# Substitutions in a minibinder against an Asteroideae BAH domain

A tryptophan, set on a strand next to two tyrosines, marked the binding site on this BAH domain-containing protein from Asteroideae. A glutamate on a short helix and several loops lay nearby. The structures and binding effects reported here were all predicted by computation, and none was measured.

Target sequence: MAKTKPGKKDLDSYTIKGRNKVVRPGDCVLLRPSDSDKPPYVARVEKLEADHRNNVKVRVRWYYRPEESLGGRRQFHGVKELFLSDHYDMQSAHTIEGKCIVHSFKNYTKLDNVGTEDYFSRFEYKAATGAFTPDRVTVYYKCEMPYNPDDLMVQCEGC

Starting binder, 63 residues: MEMLDYLQPVSGGLEERQFIIFIQQLLRRRGLTVADFNAMSPEEKEAFRRAFEEKIEEFKARQ

In silico complex, binder last:
Amino acid sequence: MAKTKPGKKDLDSYTIKGRNKVVRPGDCVLLRPSDSDKPPYVARVEKLEADHRNNVKVRVRWYYRPEESLGGRRQFHGVKELFLSDHYDMQSAHTIEGKCIVHSFKNYTKLDNVGTEDYFSRFEYKAATGAFTPDRVTVYYKCEMPYNPDDLMVQCEGC
Amino acid sequence: MEMLDYLQPVSGGLEERQFIIFIQQLLRRRGLTVADFNAMSPEEKEAFRRAFEEKIEEFKARQ
């Protein structure tokens, strides 16, 4: 649990500038670097606070895209797959461009339509070591390998 | 993060996250993790920085 520093104030919510969307702790958000044409970063909001100048800051827990991970994107990774990392950070709420939903893998495969702000996660990722939970090494035998939900050819029963 | 203290990104915020990812990819070329970098001696860290100095400075210049 993140703690508010002295001289800062906890907030229950933040309204995205120029939008009618409210962000609360537990929500997932899209953040875009000012100088990037890449897809926005995805994070889970852990806490909202105002600093002593009333600037709104967000404490986040980053999701990593497979391309951003040490091991890179693999064949079994879905287009909308993210890893919930152990990398926490503090960012200006001003960089939030929108909200998104990061589903469990099970719920993601049940969606009738995958929207532009729908993602899923099934692995936690340790940024310093590149390790995953659950450990992917233990599932690298073919029938136990995680499958790509975007690949409709073959799925392993019991995975 | 100890790596950031040594390699000194241009600024904080989202650019810092981009820098972390960039350095992780350089480490991957050597079969290393961030944890490996943090465990390096000061001399080893400097050897890494010098080996990738041009790429690191190019990245910083784009920030």
């Amino acid at each position: 649990m993140a703690k508010t520093k002295p001289g800062k104030k906890d907030l229950d919510s933040y309204t995205i500038k120029g939008r009618n969307k409210v962000v609360r702790p537990g929500d997932c958000v899209l953040l875009r670097p000012s100088d990037s044409d890449k897809p926005p970063y995805v994070a889970r909001v852990e806490k909202l606070e105002a600093d002593h100048r009333n600037n709104v800051k967000v404490r986040v827990r980053w999701y990593y895209r497979p391309e951003e991970s040490l091991g890179g994107r693999r064949q079994f990774h879905g287009v909308k797959e993210l890893f919930l990392s152990d990398h926490y950070d503090m960012q200006s709420a001003h960089t939030i461009e929108g909200k998104c939903i990061v589903h469990s893998f099970k719920n993601y495969t049940k969606l009738d339509n995958v929207g532009t702000e729908d993602y899923f996660s099934r692995f936690e990722y340790k940024a310093a070591t590149g390790a995953f939970t659950p450990d992917r090494v233990t599932v690298y035998y073919k029938c136990e390998m995680p499958y790509n939900p975007d690949d409709l050819m073959v799925q392993c029963e019991g995975c | 993060m100890e790596m950031l203290d040594y390699l000194q990104p241009v600024s904080g915020g989202l650019e810092e996250r981009q820098f972390i990812i960039f350095i992780q990819q350089l480490l991957r070329r050597r079969g290393l993790t961030v944890a490996d970098f943090n465990a390096m001696s000061p001399e080893e860290k400097e050897a890494f920085r010098r080996a990738f100095e041009e790429k690191i400075e190019e990245f910083k210049a784009r920030q």

In the starting model, binder L14 and R17 lay against target Y41 and W62, and R17 formed a salt bridge with target E68. Further along helix 2, the binder reached target Y64, L70 and A127, while its residues 33 to 35 met the target loop at A128 and T129. Each variant carried one substitution and was compared with the incumbent, the best design up to that point.

## 1. Q63->L

Q63->L left predicted affinity essentially unchanged. The binder's terminal glutamine had only grazed target D35, and leucine made no lasting contact, so little was at stake in exchanging an amide for a hydrocarbon. The starting design remained the incumbent.

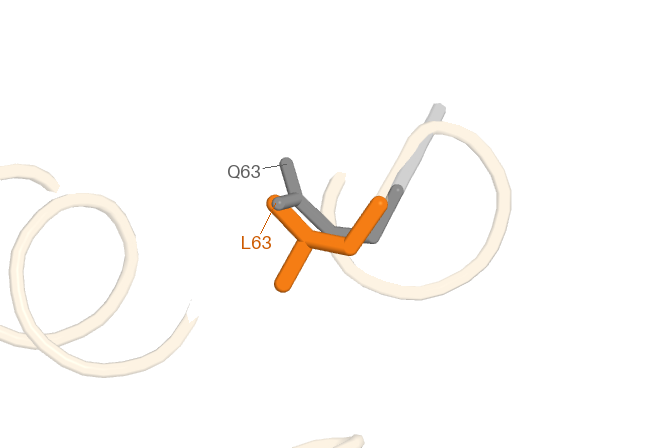
Q63->L, with no target residue near enough to draw; close-ups show the old side chain in gray, the new one in orange and target residues in blue. Dashes in these pictures mark polar contacts in a single prediction; a bond that most other predictions lack is treated as absent in the text.

## 2. I21->K

I21->K was strongly disfavored by the calculation and was dropped. The isoleucine, on helix 2, had packed against target Y64 and E68, whereas the lysine variant could not be placed reliably. Although lysine could in principle pair with E68, a long, charged side chain probably fitted this close packing poorly.

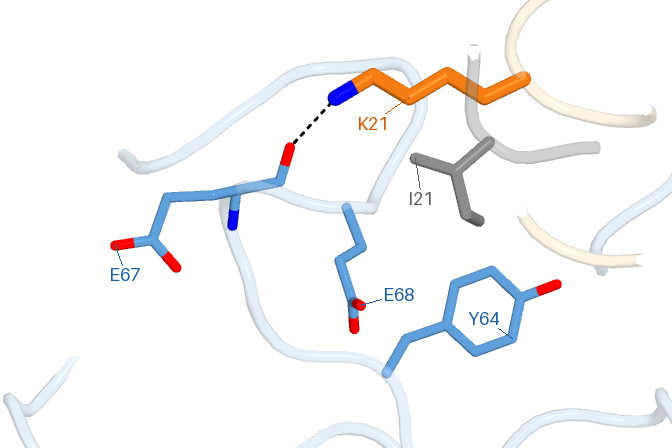
I21->K with target Y64, E67 and E68.

## 3. R17->W

Predicted affinity was much lower with R17->W, which was discarded. Arginine on helix 2 had packed against target Y41, W62 and Y64, hydrogen-bonded to the Y63 backbone and paired with E68. No dependable binding geometry emerged for tryptophan. Its rigid, neutral ring cannot form the salt bridge and was probably too bulky for the space among the aromatics.

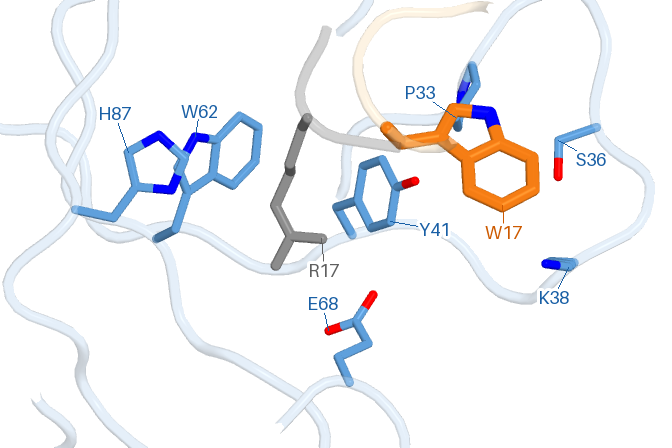
R17->W, with the variant overlaid on the earlier design's pose, among target residues including Y41, W62, E68 and H87.

## 4. E53->A

By the score, E53->A was on a par with the incumbent, which stayed in place. Neither residue at this helix 4 position held a contact with the target, consistent with the charge being dispensable.

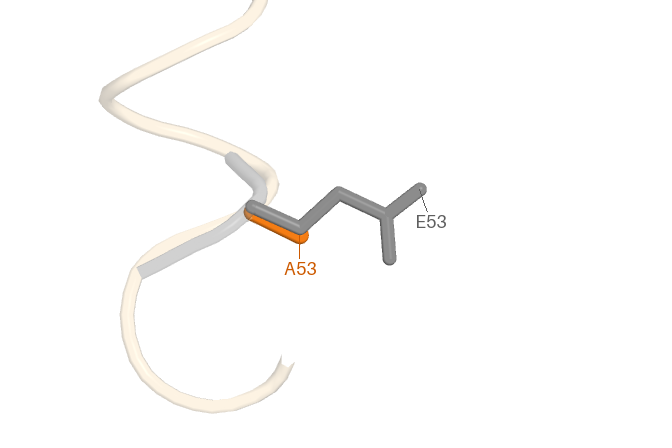
E53->A, with no target residue within drawing range.

## 5. T33->W

T33->W was inferior by the score and was not kept. The threonine, in the loop before helix 3, had hydrogen-bonded to the backbone of target A128 and rested on T129. With tryptophan, the binder's placement became uncertain. A small polar residue appeared better suited to this close approach between two loops.

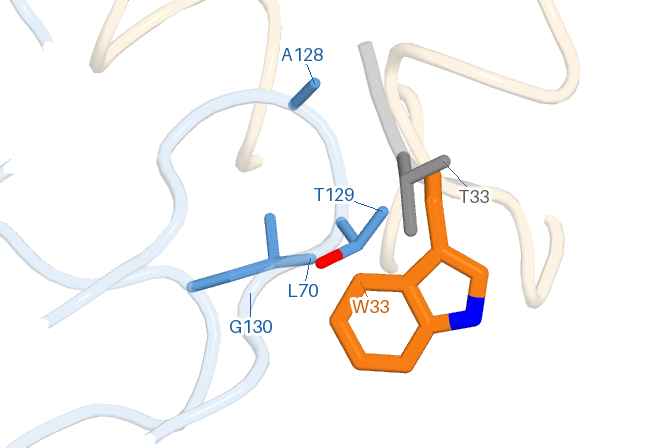
T33->W with target L70, A128, T129 and G130.

## 6. Q24->H

Q24->H gave much higher predicted affinity and became the incumbent. Glutamine on helix 2 had hydrogen-bonded to the backbone of target A127. Histidine bonded to the A128 backbone instead and also packed on target L70, suggesting that a compact polar ring could satisfy both the backbone and the nonpolar side chain.

The binder also shifted. Its R17, L27 and V34 gained packing on target H87, L70 and T129, respectively. Binder G13 lost its backbone hydrogen bond to target Q91, and L14 left target L31 and P33. The predicted gain may therefore have reflected the whole rearrangement.

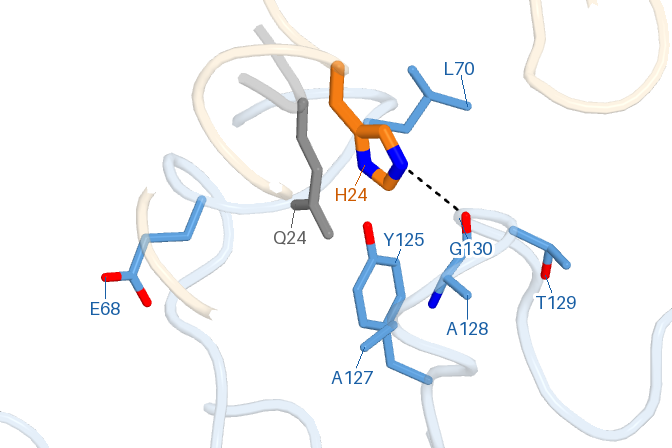
Q24->H among target residues including L70, Y125, A127 and A128.

## 7. L27->F

The calculation disfavored L27->F, and leucine was retained. Both side chains packed from helix 2 onto target L70. With phenylalanine, however, binder R17 lost target H87, I21 lost target Y64, and H24 lost its bond to the A128 backbone. Binder E16 gained a hydrogen bond to H87 but neared the like-charged target D89. The larger ring may have nudged the helix out of position.

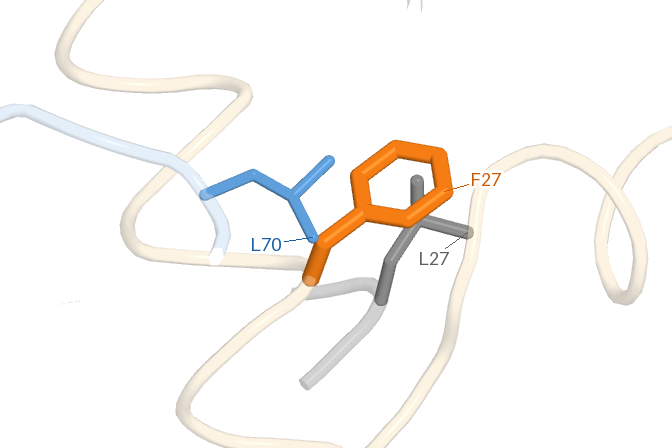
L27->F with target L70.

## 8. R28->H

R28->H made no appreciable difference to predicted affinity and was not adopted. Arginine on helix 2 had hydrogen-bonded to the backbone of target L70 and packed on G71. Histidine kept that bond and packed on L70 and G72, so a full positive charge seemed unnecessary. Elsewhere, binder H24 lost its hydrogen bond, while E15 and E16 gained bonds to target S34 and H87, with E16 again close to D89.

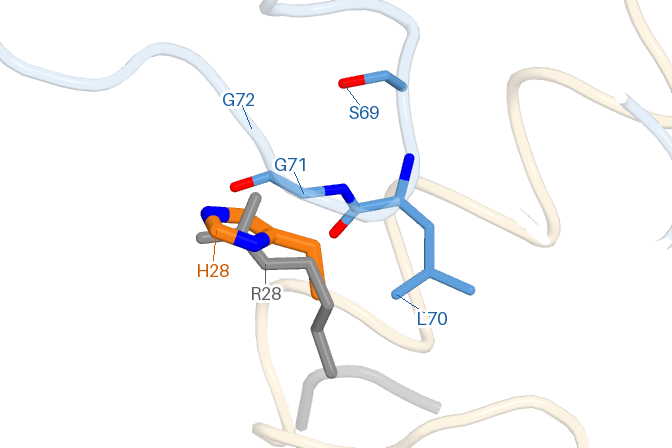
R28->H with target S69, L70, G71 and G72.

## 9. L14->K

L14->K was markedly inferior by the score and was set aside. Leucine, in the loop before helix 2, had covered target Y41 and W62, whereas lysine only brushed target D89 and Q91. Losing this nonpolar packing probably outweighed a new hydrogen bond from binder Q18 to Y41.

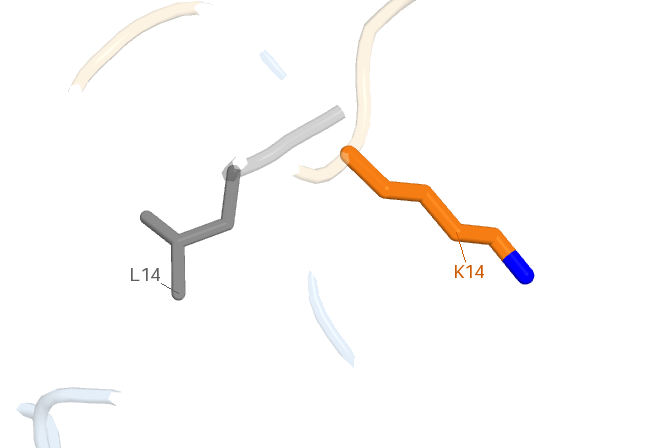
L14->K, with the old binder overlaid on the new pose and no target residue near enough to draw.

## 10. L14->D

With L14->D, predicted affinity was lower, and the incumbent stood. Aspartate gave up the leucine's contact with target W62 but still packed on Y41 and hydrogen-bonded to Y41 and S34. Binder G13 and Q18 also gained bonds to target Q91 and Y41. These additions may explain why the penalty was milder than for lysine, although neither charged residue replaced leucine's packing on both rings.

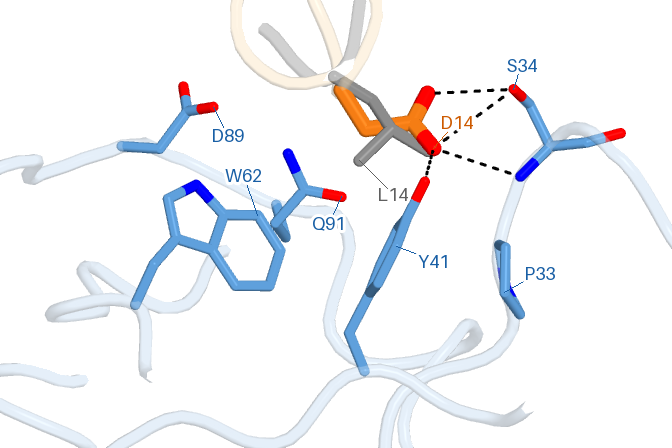
L14->D among target residues including S34, Y41 and W62.

## 11. I20->T

I20->T was heavily disfavored by the calculation and went no further. Isoleucine on helix 2 had made only glancing contacts with target Y64, H87 and A127, yet the threonine variant had no well-defined position on the target. Those contacts did not explain so large an effect. Isoleucine may have shielded the neighboring interactions from water or supported the helix.

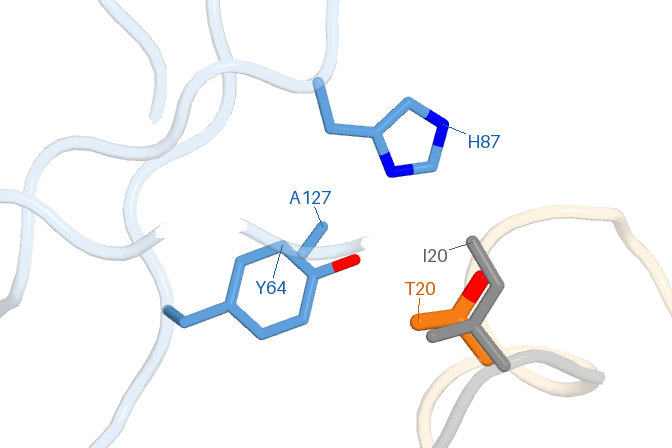
I20->T with target Y64, H87 and A127.

## 12. D5->E

D5->E was superior by the score and joined H24 in a new incumbent. Neither acid on helix 1 made steady contact with the target. Binder E15 and E16 gained hydrogen bonds to target S34 and H87, and E16 approached D89, but the same changes had accompanied the neutral R28->H. The contacts thus left the gain unexplained. Glutamate's greater helix propensity was one possible cause.

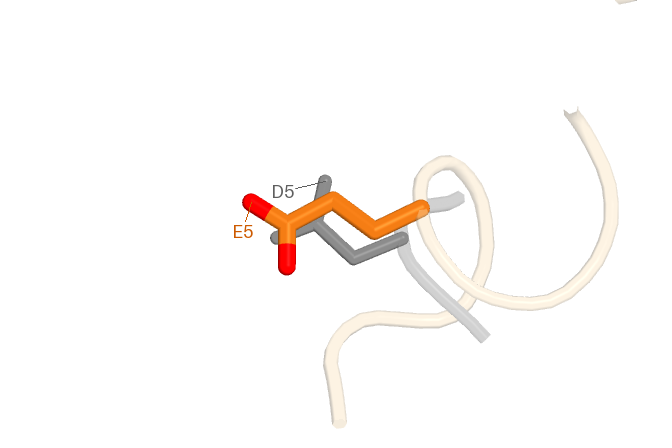
D5->E, with no target residue close enough to appear.

## 13. L32->I

Predicted affinity was far lower after L32->I, so leucine stayed. This loop residue had only skimmed target L70, and isoleucine lost that contact. More distantly, binder E15 and Q18 both parted from target S34. The local change seemed too small to account for the result; branching nearer the backbone may have disturbed the binder's own packing.

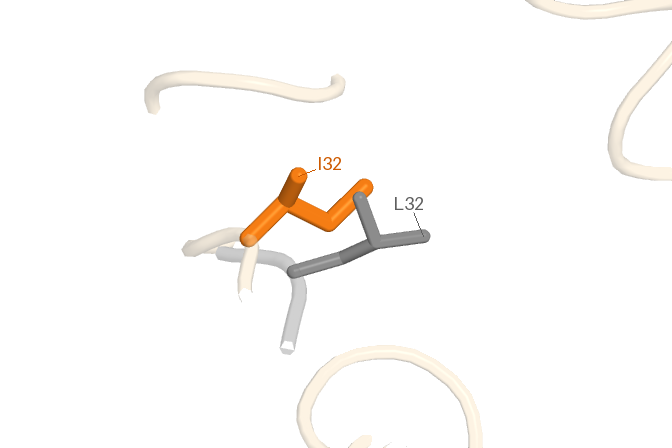
L32->I, shown without target residues because none lies close enough.

## 14. I21->T

The calculation did not separate I21->T from the incumbent, which was kept. Threonine still packed on target E68 but lost Y64, which binder R17 and I20 now contacted. Binder H24 exchanged its backbone hydrogen bond for packing on target Y125, and Q18 left target S34. Taken with the lysine result, this suggested that position 21 needed a compact, uncharged residue more than a strictly nonpolar one.

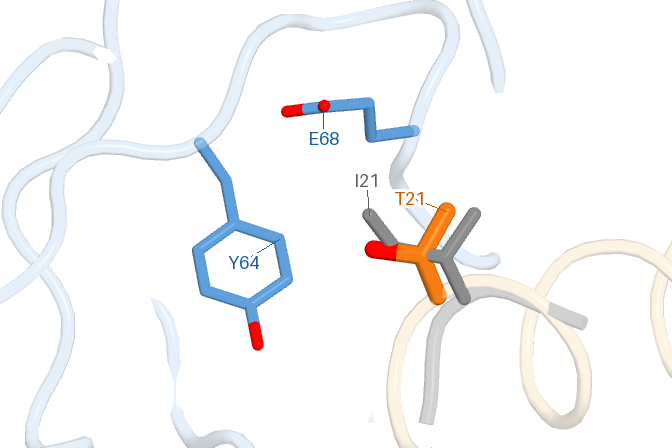
I21->T with target Y64 and E68.

## 15. L4->R

L4->R was far inferior by the score and was rejected. Leucine on helix 1 had packed on target A128, whereas arginine lay against T129. Binder H24 lost its bond to the A128 backbone, and F59 gained contact with target S34. A long, charged side chain probably made a poor partner for the alanine's small nonpolar surface.

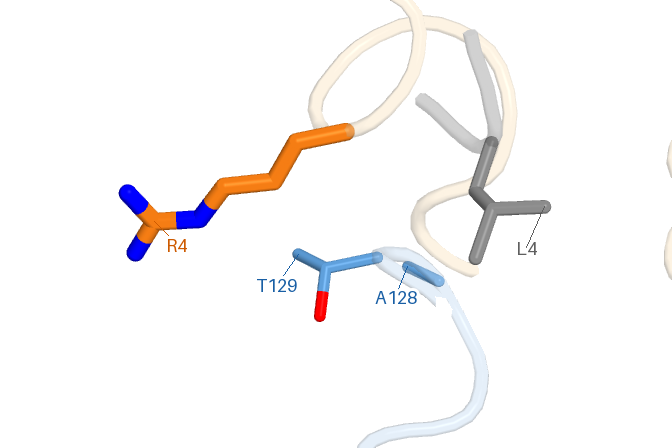
L4->R with target A128 and T129, the old binder overlaid on the new pose.

## 16. H24->F

H24->F led to much lower predicted affinity, and histidine was retained. Phenylalanine kept target L70 and spread across A127 to G130, but could not hydrogen-bond to the A128 backbone. Binder I21 also lost target Y64. Broader contact apparently did not compensate for pressing a larger, nonpolar ring against polar backbone groups. The missing bond was unlikely to be the sole cause, since R28->H and I21->T had lost it without penalty.

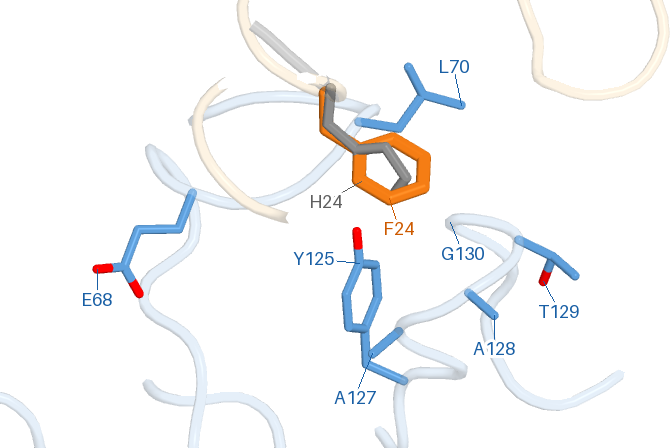
H24->F among target residues including L70, A127, A128, T129 and G130.

## 17. R28->L

The calculation strongly disfavored R28->L, leaving the incumbent unchanged. Arginine, which by this stage rested on target G72, gave way to a leucine packed on L70. Binder H24 lost its hydrogen bond, and I20 gained contact with target H87. Because histidine had been tolerated here, the exposed backbone of this glycine-rich target loop seemed to prefer a polar neighbor.

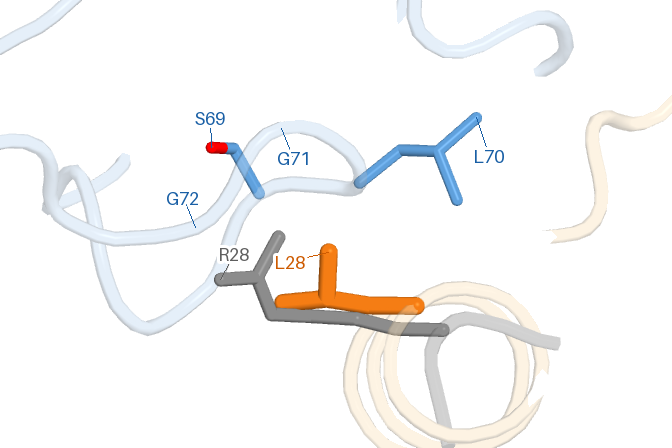
R28->L with target S69, L70, G71 and G72.

## Final design and requirements of the site

The best design carried D5->E + Q24->H. Its predicted affinity was much higher than that of the starting binder, and its interface was modelled with confidence.

Final sequence: MEMLEYLQPVSGGLEERQFIIFIHQLLRRRGLTVADFNAMSPEEKEAFRRAFEEKIEEFKARQ

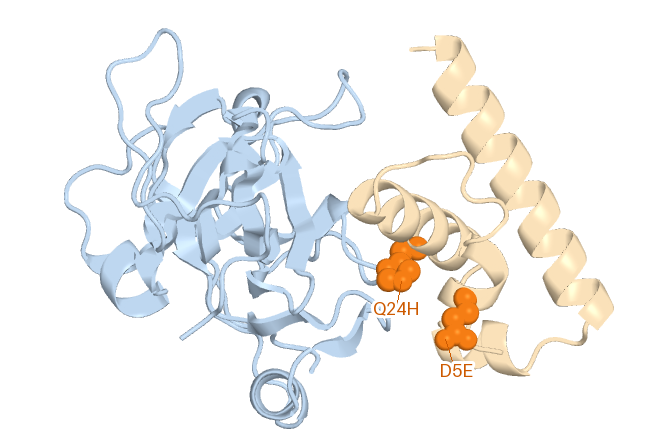
The final complex, with the target in pale blue, the binder in pale orange and the side chains that differ from the start as orange spheres.

The predictions favored an interface carried by helix 2. Binder position 17 called for arginine, lying against target Y41, W62 and H87 while bonding to the Y63 backbone and E68. Position 24 did best with histidine, which combined packing on target L70 with a bond to the A128 backbone. Position 21 accepted compact isoleucine or threonine, position 27 preferred leucine to phenylalanine, and position 28 accepted polar arginine or histidine. In the final model, binder E15, E16 and Q18 added hydrogen bonds, and R62 paired with target D35 and D37, although these positions were never varied.

The calculation also favored leucine at binder positions 4, 14 and 32, isoleucine at 20, threonine at 33 and glutamate at 5, even though several of these had little or no steady target contact in the final model. Positions 53 and 63 tolerated the changes tried. The predictions argued against charged residues at 4, 14 and 21, large aromatics at 17, 24, 27 and 33, and a purely nonpolar side chain at 28.